Mutations in an antibody Fv against a Sulfolobaceae protein

The target is a dinitrogenase iron-molybdenum cofactor biosynthesis domain-containing protein from Sulfolobaceae.

Target sequence: MRIVVTYDKEFNLKPLDEAEIIGLIDEEKKEVEQYENPGIGSKEMTMDAILSLNPDAIVVSKGFLCPGSYMMSYGRIKYIPTEFKTLNDVLNHLEELKKNMKEELEEDMYAEEHMHHRFY

Starting Fv, with heavy (HC) and light (LC) chains each numbered sequentially: VH: QVQLQQSGPRLVRPSQTLSLTCAISGDSISNQRYAWSWIRQSPSRGLEWLGRTYVMEFQENKYAVSVESRITVNPDTSRNQFTLQLNSVTPEDTALYYCARSQNLLSSSGALDYWGQGTLVTVSS VL: QSALTQPASVSGSPGQSITISCTGTSSDIGGGGGVHWYQQHPDKAPKVLLYEGSKRASGVSSRFSGSKSGNTASLTISGLQAEDQADYHCQSHIGFSILVFGGGTKLTVL

A model of the two together, with the target as the first chain:
Amino acid sequence: MRIVVTYDKEFNLKPLDEAEIIGLIDEEKKEVEQYENPGIGSKEMTMDAILSLNPDAIVVSKGFLCPGSYMMSYGRIKYIPTEFKTLNDVLNHLEELKKNMKEELEEDMYAEEHMHHRFY
Amino acid sequence: QVQLQQSGPRLVRPSQTLSLTCAISGDSISNQRYAWSWIRQSPSRGLEWLGRTYVMEFQENKYAVSVESRITVNPDTSRNQFTLQLNSVTPEDTALYYCARSQNLLSSSGALDYWGQGTLVTVSS
Amino acid sequence: QSALTQPASVSGSPGQSITISCTGTSSDIGGGGGVHWYQQHPDKAPKVLLYEGSKRASGVSSRFSGSKSGNTASLTISGLQAEDQADYHCQSHIGFSILVFGGGTKLTVL
């Protein structure tokens, strides 16, 4: 299974636009392939780079995706919600995290926070 | 500044285990940005990468096919060093052995930016 | 046999330019892994000269340049000097974790 994680150079999980590194966990090879993020600064450009790796799933937290990046990936990859904050925590709990893999996310997982404030 | 200091015996008898140590200063072996390699050099084979180790337990060590059945490379985080063990040596394992550091990112992966001083190991009766 | 092919030797006169080739496959040089070059003087450890095809290591003269086309990388030394007489090694990797070297090139400065 090929699972994407996005993080900084200190290995803290980051939203797609803030991620310095796109990590690809390859379970068959038992490797973490690490790529400099060519789309840093943009959640959609980062997702485009992620999709070019043909992953099976992405590890996400609230605020990692936007509606655009979610729609780009929908139906192409699965989603693994997490509250873990580091790459090491994800790797140490990978089998537990995989049990929560979903084909779609609740809207609050990809809605932009400033949009939420404006409609109330 | 980063320095790699090698130590270990220079003469090993056939069928025994070759053991070398690479001590790291100016950096930490626990730094997940880097991988740590052993390389050897001989007149007949030139530079030959033997294997590399990582800090992250998920990642398996990788070894050259030519030695994979006989080699072990281990990090030692408490001493900030890593070791090479090569079992069942023959005279063909006589070479100049180096340790080296590389970045663990695709764009820089495999670039060996710091090298040890080298240890000439002779395998002879 | 080395995984990467280099000429065994190259020679040039002071002030000339020379080029050392390194040919691999789509699995290494052509596969998006970096190509790295090392200079090795007699009785010394190799020293990184160029990395990622063309980036110079700290303190390396601009006389050293690198390029890549398809499965072949090239190291060019312009304004050849006597001190450039050394062995030159290219290195790439297969995937993320298997490192491969060329056979090395002995440069003689006449």

All structures and binding effects described here are computed, and none has been tested by experiment.

The first variant changes HC Glu60 to Asn, and predicted binding is much weaker. In CDR-H2, the glutamate forms a salt bridge and a backbone hydrogen bond with target Lys30. With neutral asparagine the Fv cannot be placed reliably, which suggests that the charge pair helps anchor the loop.

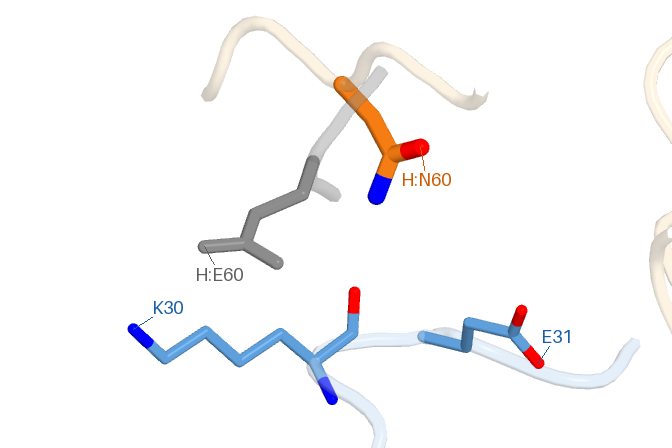
HC Glu60 to Asn is overlaid on the parent pose, with the old side chain gray, the new one orange, and target Lys30 and Glu31 blue. Dashes in these pictures mark polar contacts in a single prediction; the discussion ignores those that don't recur across predictions.

Mutating LC Ser97 to Asp gives a predicted loss. This CDR-L3 serine hydrogen bonds to target Glu31. The variant has no dependable modeled pose, but repulsion between neighboring carboxylates is a plausible cause.

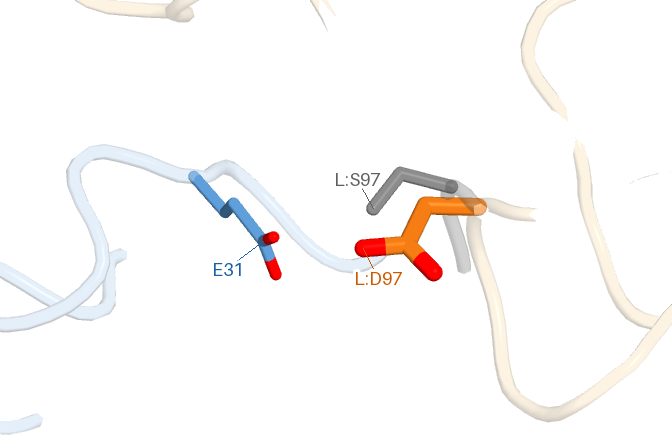
LC Ser97 to Asp is shown beside target Glu31.

Combining HC Phe58 to Tyr with HC Ser107 to Thr is predicted to be damaging. The CDR-H2 phenylalanine nestles among target Ile25, Lys30, Glu31, Val32 and Leu91, whereas the CDR-H3 serine only grazes target Glu36. A hydroxyl may suit the ring's largely nonpolar site poorly, though the new pose is uncertain and either mutation could be responsible.

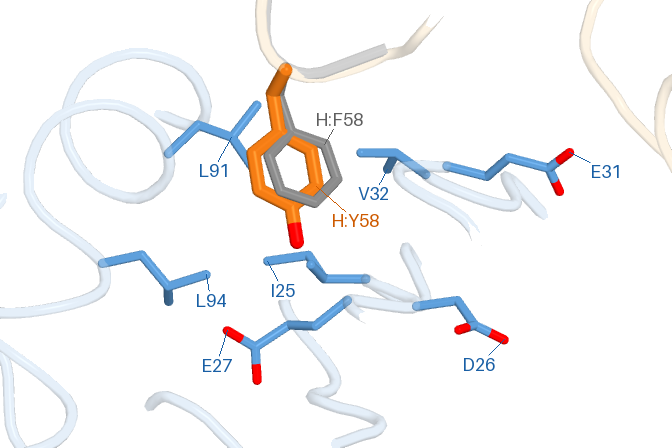
HC Phe58 to Tyr appears with target residues including Ile25, Val32 and Leu91.

HC Gln32 to Leu is predicted to be tolerated. Either side chain rests against target Phe11 from CDR-H1, so the amide seems dispensable there. HC Met56 also reaches target Leu91, to no evident benefit, and the starting Fv remains the parent sequence.

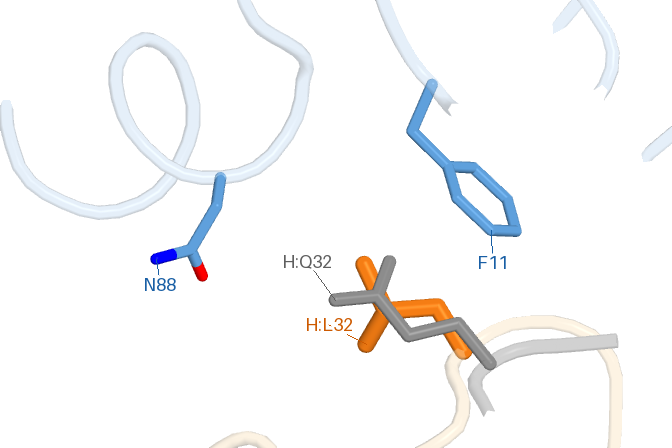
HC Gln32 to Leu is drawn with target Phe11 and Asn88.

HC Leu106 to Pro brings a large predicted gain. In CDR-H3, leucine touches target Tyr35 and forms a backbone hydrogen bond with target Gln34. Proline, which has no backbone NH, gives up that bond and lies against target Ile21, Gln34, Tyr35 and Glu36. HC Leu105 shifts from target Ile21 and Gln34 to Phe11, and HC Met56 meets target Leu91. The rigid ring probably shapes the loop for a closer fit to this strand. The variant becomes the parent sequence.

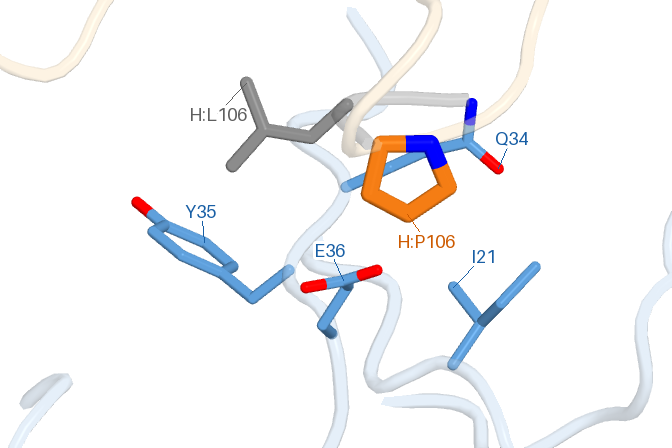
HC Leu106 to Pro is shown with target Ile21, Gln34, Tyr35 and Glu36, the old binder overlaid on the new pose.

With HC Tyr54 to His, predicted binding is essentially unchanged. Neither residue keeps a steady hold on the target from this CDR-H2 position. Nearby shifts, including HC Met56 moving from target Leu91 to Leu87, appear to have little net effect, and tyrosine is retained.

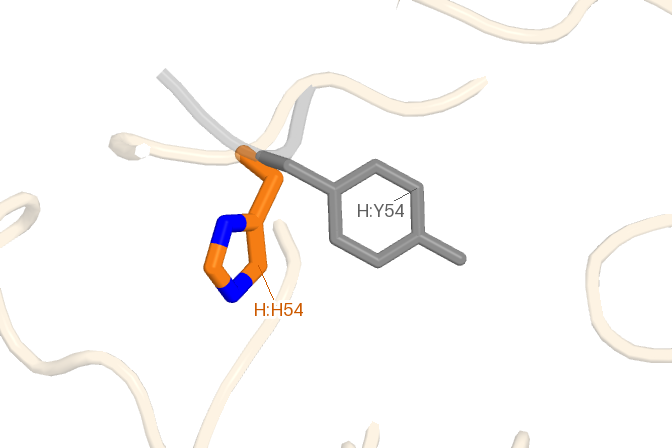
HC Tyr54 to His is shown with no target residue near enough to draw.

Changing HC Met56 to Leu also leaves predicted binding about level. This CDR-H2 side chain trades contact with target Leu91 for Asn88, apparently an even exchange in this background. The parent sequence keeps methionine.

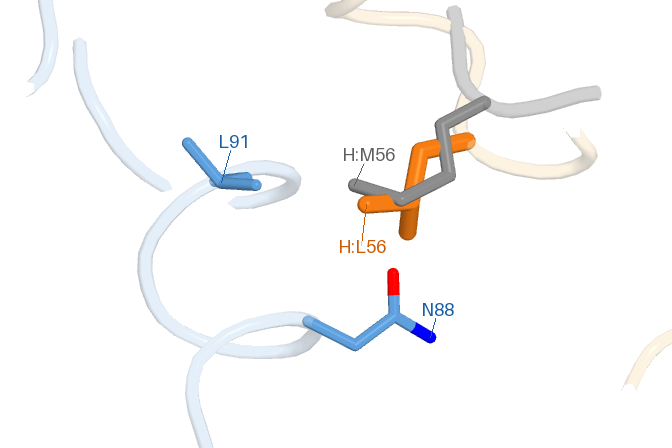
HC Met56 to Leu appears beside target Asn88 and Leu91.

When HC Arg33 to Lys is paired with HC Gln59 to Glu, predicted binding is stronger. In CDR-H1, lysine preserves the salt bridge to target Glu10 but loses arginine's packing against that residue and target Phe11. In CDR-H2, glutamate stays against target Val32 and adds a hydrogen bond to its backbone, while HC Met56 gains contact with target Leu87. The new bond may help, but the contributions of the mutations cannot be separated. Both enter the parent sequence.

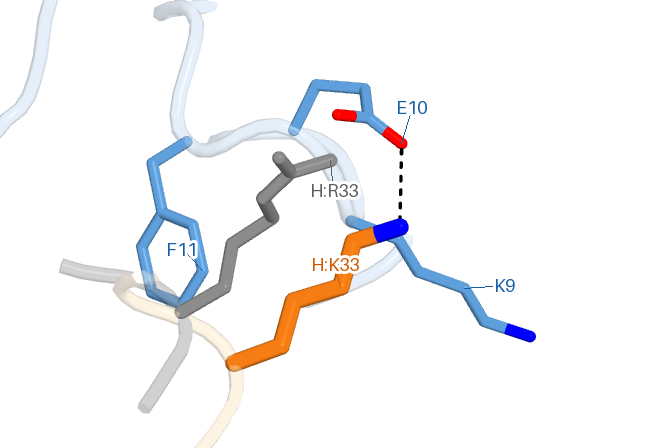
HC Arg33 to Lys is drawn with target Lys9, Glu10 and Phe11.

HC Pro106 to Lys is predicted to be severely damaging. Lysine restores the backbone bond to target Gln34 but keeps only Tyr35 of the surface that proline covers. The salt bridge from HC Lys33 to target Glu10 also disappears. Proline's fit seems to be worth more than the recovered hydrogen bond.

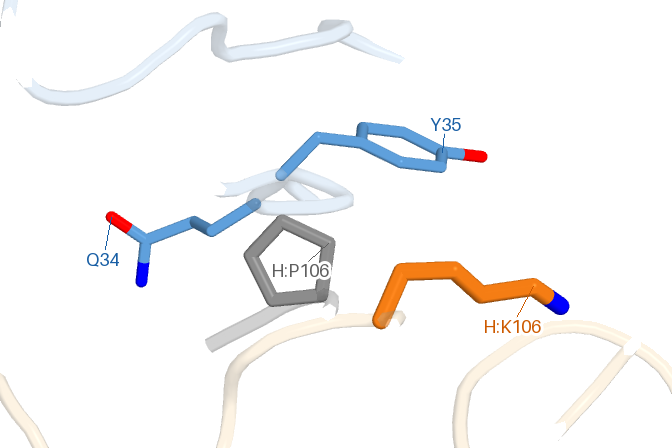
HC Pro106 to Lys is shown with target Gln34 and Tyr35, the old binder overlaid on the new pose.

Repeated in the current parent sequence, HC Met56 to Leu produces a predicted loss. Methionine now spans target Leu87 and Leu91, whereas leucine touches Asn88 and Leu91. Giving up target Leu87 may explain why a previously tolerated mutation now carries a cost.

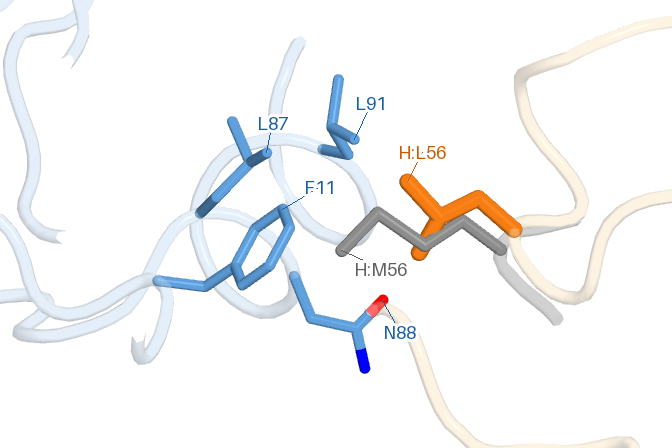
HC Met56 to Leu appears among target Phe11, Leu87, Asn88 and Leu91.

HC Phe58 to Tyr together with HC Asn104 to His makes predicted binding far weaker. Tyrosine leaves target Ile25 and Val32, lying against Leu91 and Leu94 and hydrogen bonding to Glu95. In CDR-H3, histidine retains the backbone-mediated bond to target Gln34, but HC Pro106 loses target Ile21 and Gln34. The hydroxyl may draw the ring out of its site, although neither mutation is tested alone.

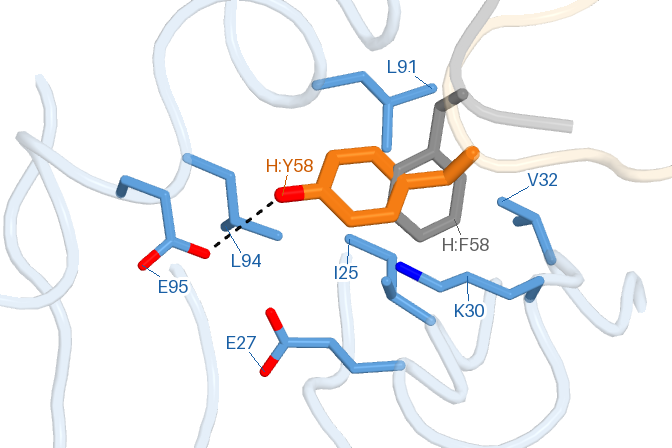
HC Phe58 to Tyr is shown with target residues including Ile25, Val32, Leu91, Leu94 and Glu95.

A variant carrying HC Glu60 to Arg and LC Phe96 to Tyr shows a large predicted loss. Arginine still touches target Lys30, but like charges replace the salt bridge. The CDR-L3 tyrosine keeps phenylalanine's contacts with target Glu33 and Tyr35 and adds a hydrogen bond to the latter. Given the earlier asparagine result, the charge reversal is the likelier cause.

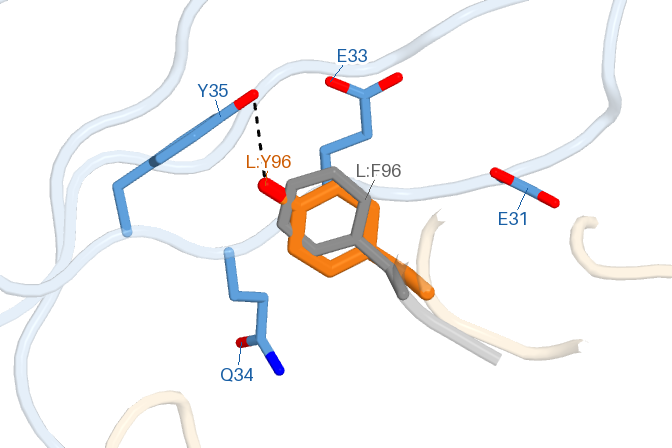
LC Phe96 to Tyr is drawn with target Glu31, Glu33, Gln34 and Tyr35.

For HC Phe58 to Asp, predicted binding is much weaker, and no convincing bound arrangement emerges. A short, charged side chain presumably cannot replace the aromatic ring against target Ile25, Val32 and Leu91, where shedding its water would be costly.

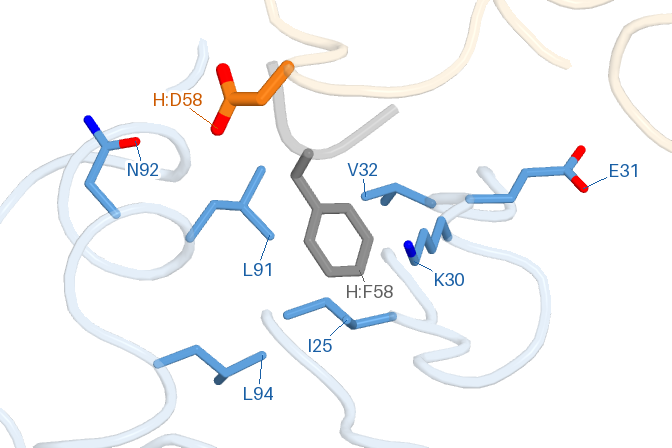
HC Phe58 to Asp is overlaid on the parent pose near target Ile25, Val32 and Leu91.

HC Lys33 to Leu causes a large predicted loss. Leucine cannot form the salt bridge to target Glu10 and merely brushes Lys9 and Phe11. HC Pro106 also loses target Ile21, Gln34 and Tyr35, suggesting that the charge pair helps seat more than its own loop.

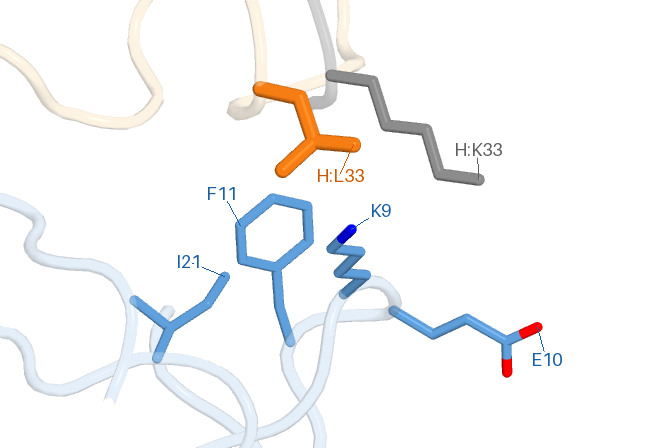
HC Lys33 to Leu appears with target Lys9, Glu10, Phe11 and Ile21.

Reverting both HC Glu59 to Gln and HC Pro106 to Leu is predicted to be highly damaging. Glutamine touches target Glu31 and Val32 but lacks the bond to the Val32 backbone. Leucine exchanges proline's broad packing for the backbone bond to target Gln34. The other variants at HC position 106 suggest that removing proline accounts for much of the loss.

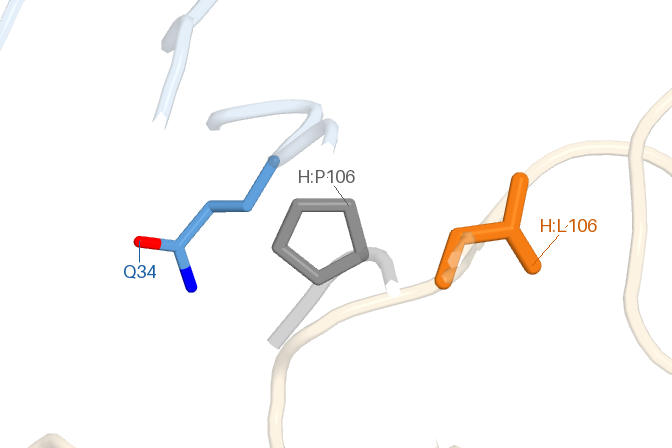
HC Pro106 to Leu is shown with target Gln34, the old binder overlaid on the new pose.

With HC Gln32 to Ile, predicted binding is weaker. Both residues lean on target Phe11, as does the leucine tolerated in the starting Fv, so the contacts do not explain the difference.

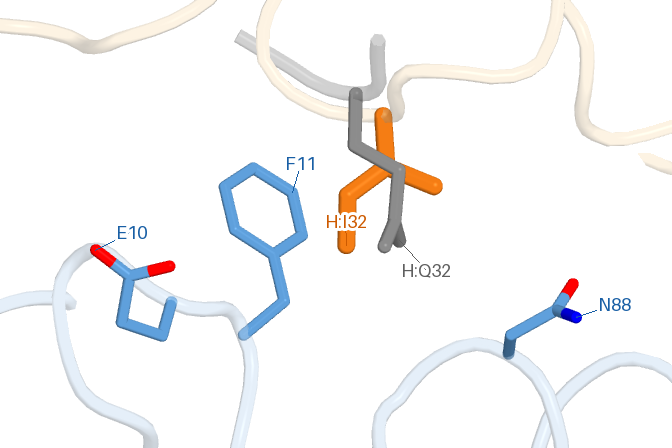
HC Gln32 to Ile is drawn with target Glu10, Phe11 and Asn88.

Pairing HC Phe58 to Arg with HC Pro106 to Glu leads to a large predicted loss, and the model cannot settle on a pose. Both mutations put charge where nonpolar rings fit, against target Ile25 and Val32 and against target Ile21 and Tyr35, respectively. Either could plausibly disrupt the interface.

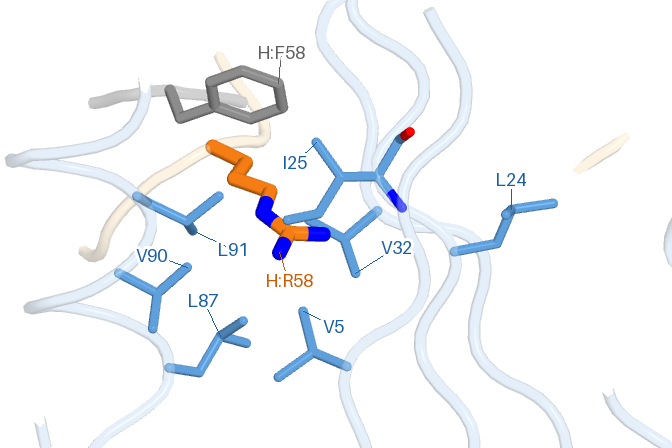
HC Phe58 to Arg is overlaid on the parent pose near target Ile25, Val32, Leu87 and Leu91.

The best design carries HC Arg33 to Lys, HC Gln59 to Glu and HC Leu106 to Pro. Its predicted binding is much stronger than that of the starting Fv, and its interface is modeled with moderate confidence.

Final sequence: VH: QVQLQQSGPRLVRPSQTLSLTCAISGDSISNQKYAWSWIRQSPSRGLEWLGRTYVMEFEENKYAVSVESRITVNPDTSRNQFTLQLNSVTPEDTALYYCARSQNLPSSSGALDYWGQGTLVTVSS VL: QSALTQPASVSGSPGQSITISCTGTSSDIGGGGGVHWYQQHPDKAPKVLLYEGSKRASGVSSRFSGSKSGNTASLTISGLQAEDQADYHCQSHIGFSILVFGGGTKLTVL

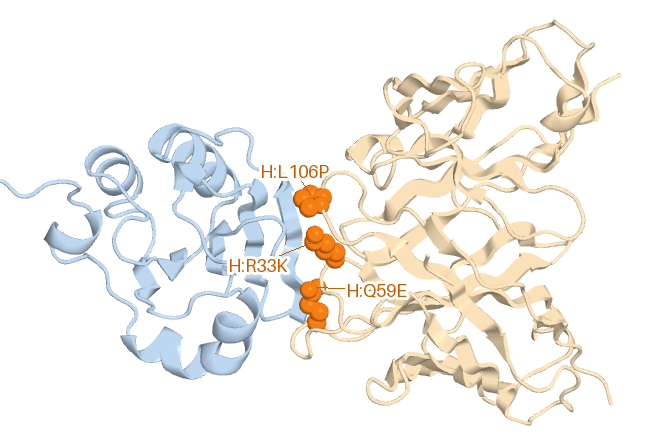
The final complex shows the target in pale blue and the Fv in pale orange, with side chains that differ from the start as orange spheres.

The predictions favor a binder that fits closely along the target strand from Lys30 to Glu36. The clearest preferences are proline at HC 106, against target Ile21 and Gln34 through Glu36, and phenylalanine at HC 58, among target Ile25, Val32 and Leu91. Complementary charges support this packing, with a positive residue at HC 33 for target Glu10 and a negative one at HC 60 for target Lys30. HC Glu59, which bonds to the target Val32 backbone, is favored jointly with HC Lys33, and in that background methionine is preferred to leucine at HC 56. On the light chain, LC Phe96 covers target Glu33 and Tyr35, while the neutral LC Ser97 suits target Glu31.

The predictions argue against charged residues at HC 58 or 106, removing either salt bridge, and an acid at LC 97. Tyrosine at HC 58 is also suspect, although it appears only in combinations. An added hydrogen bond is not expected to pay for lost packing at HC 58 or 106.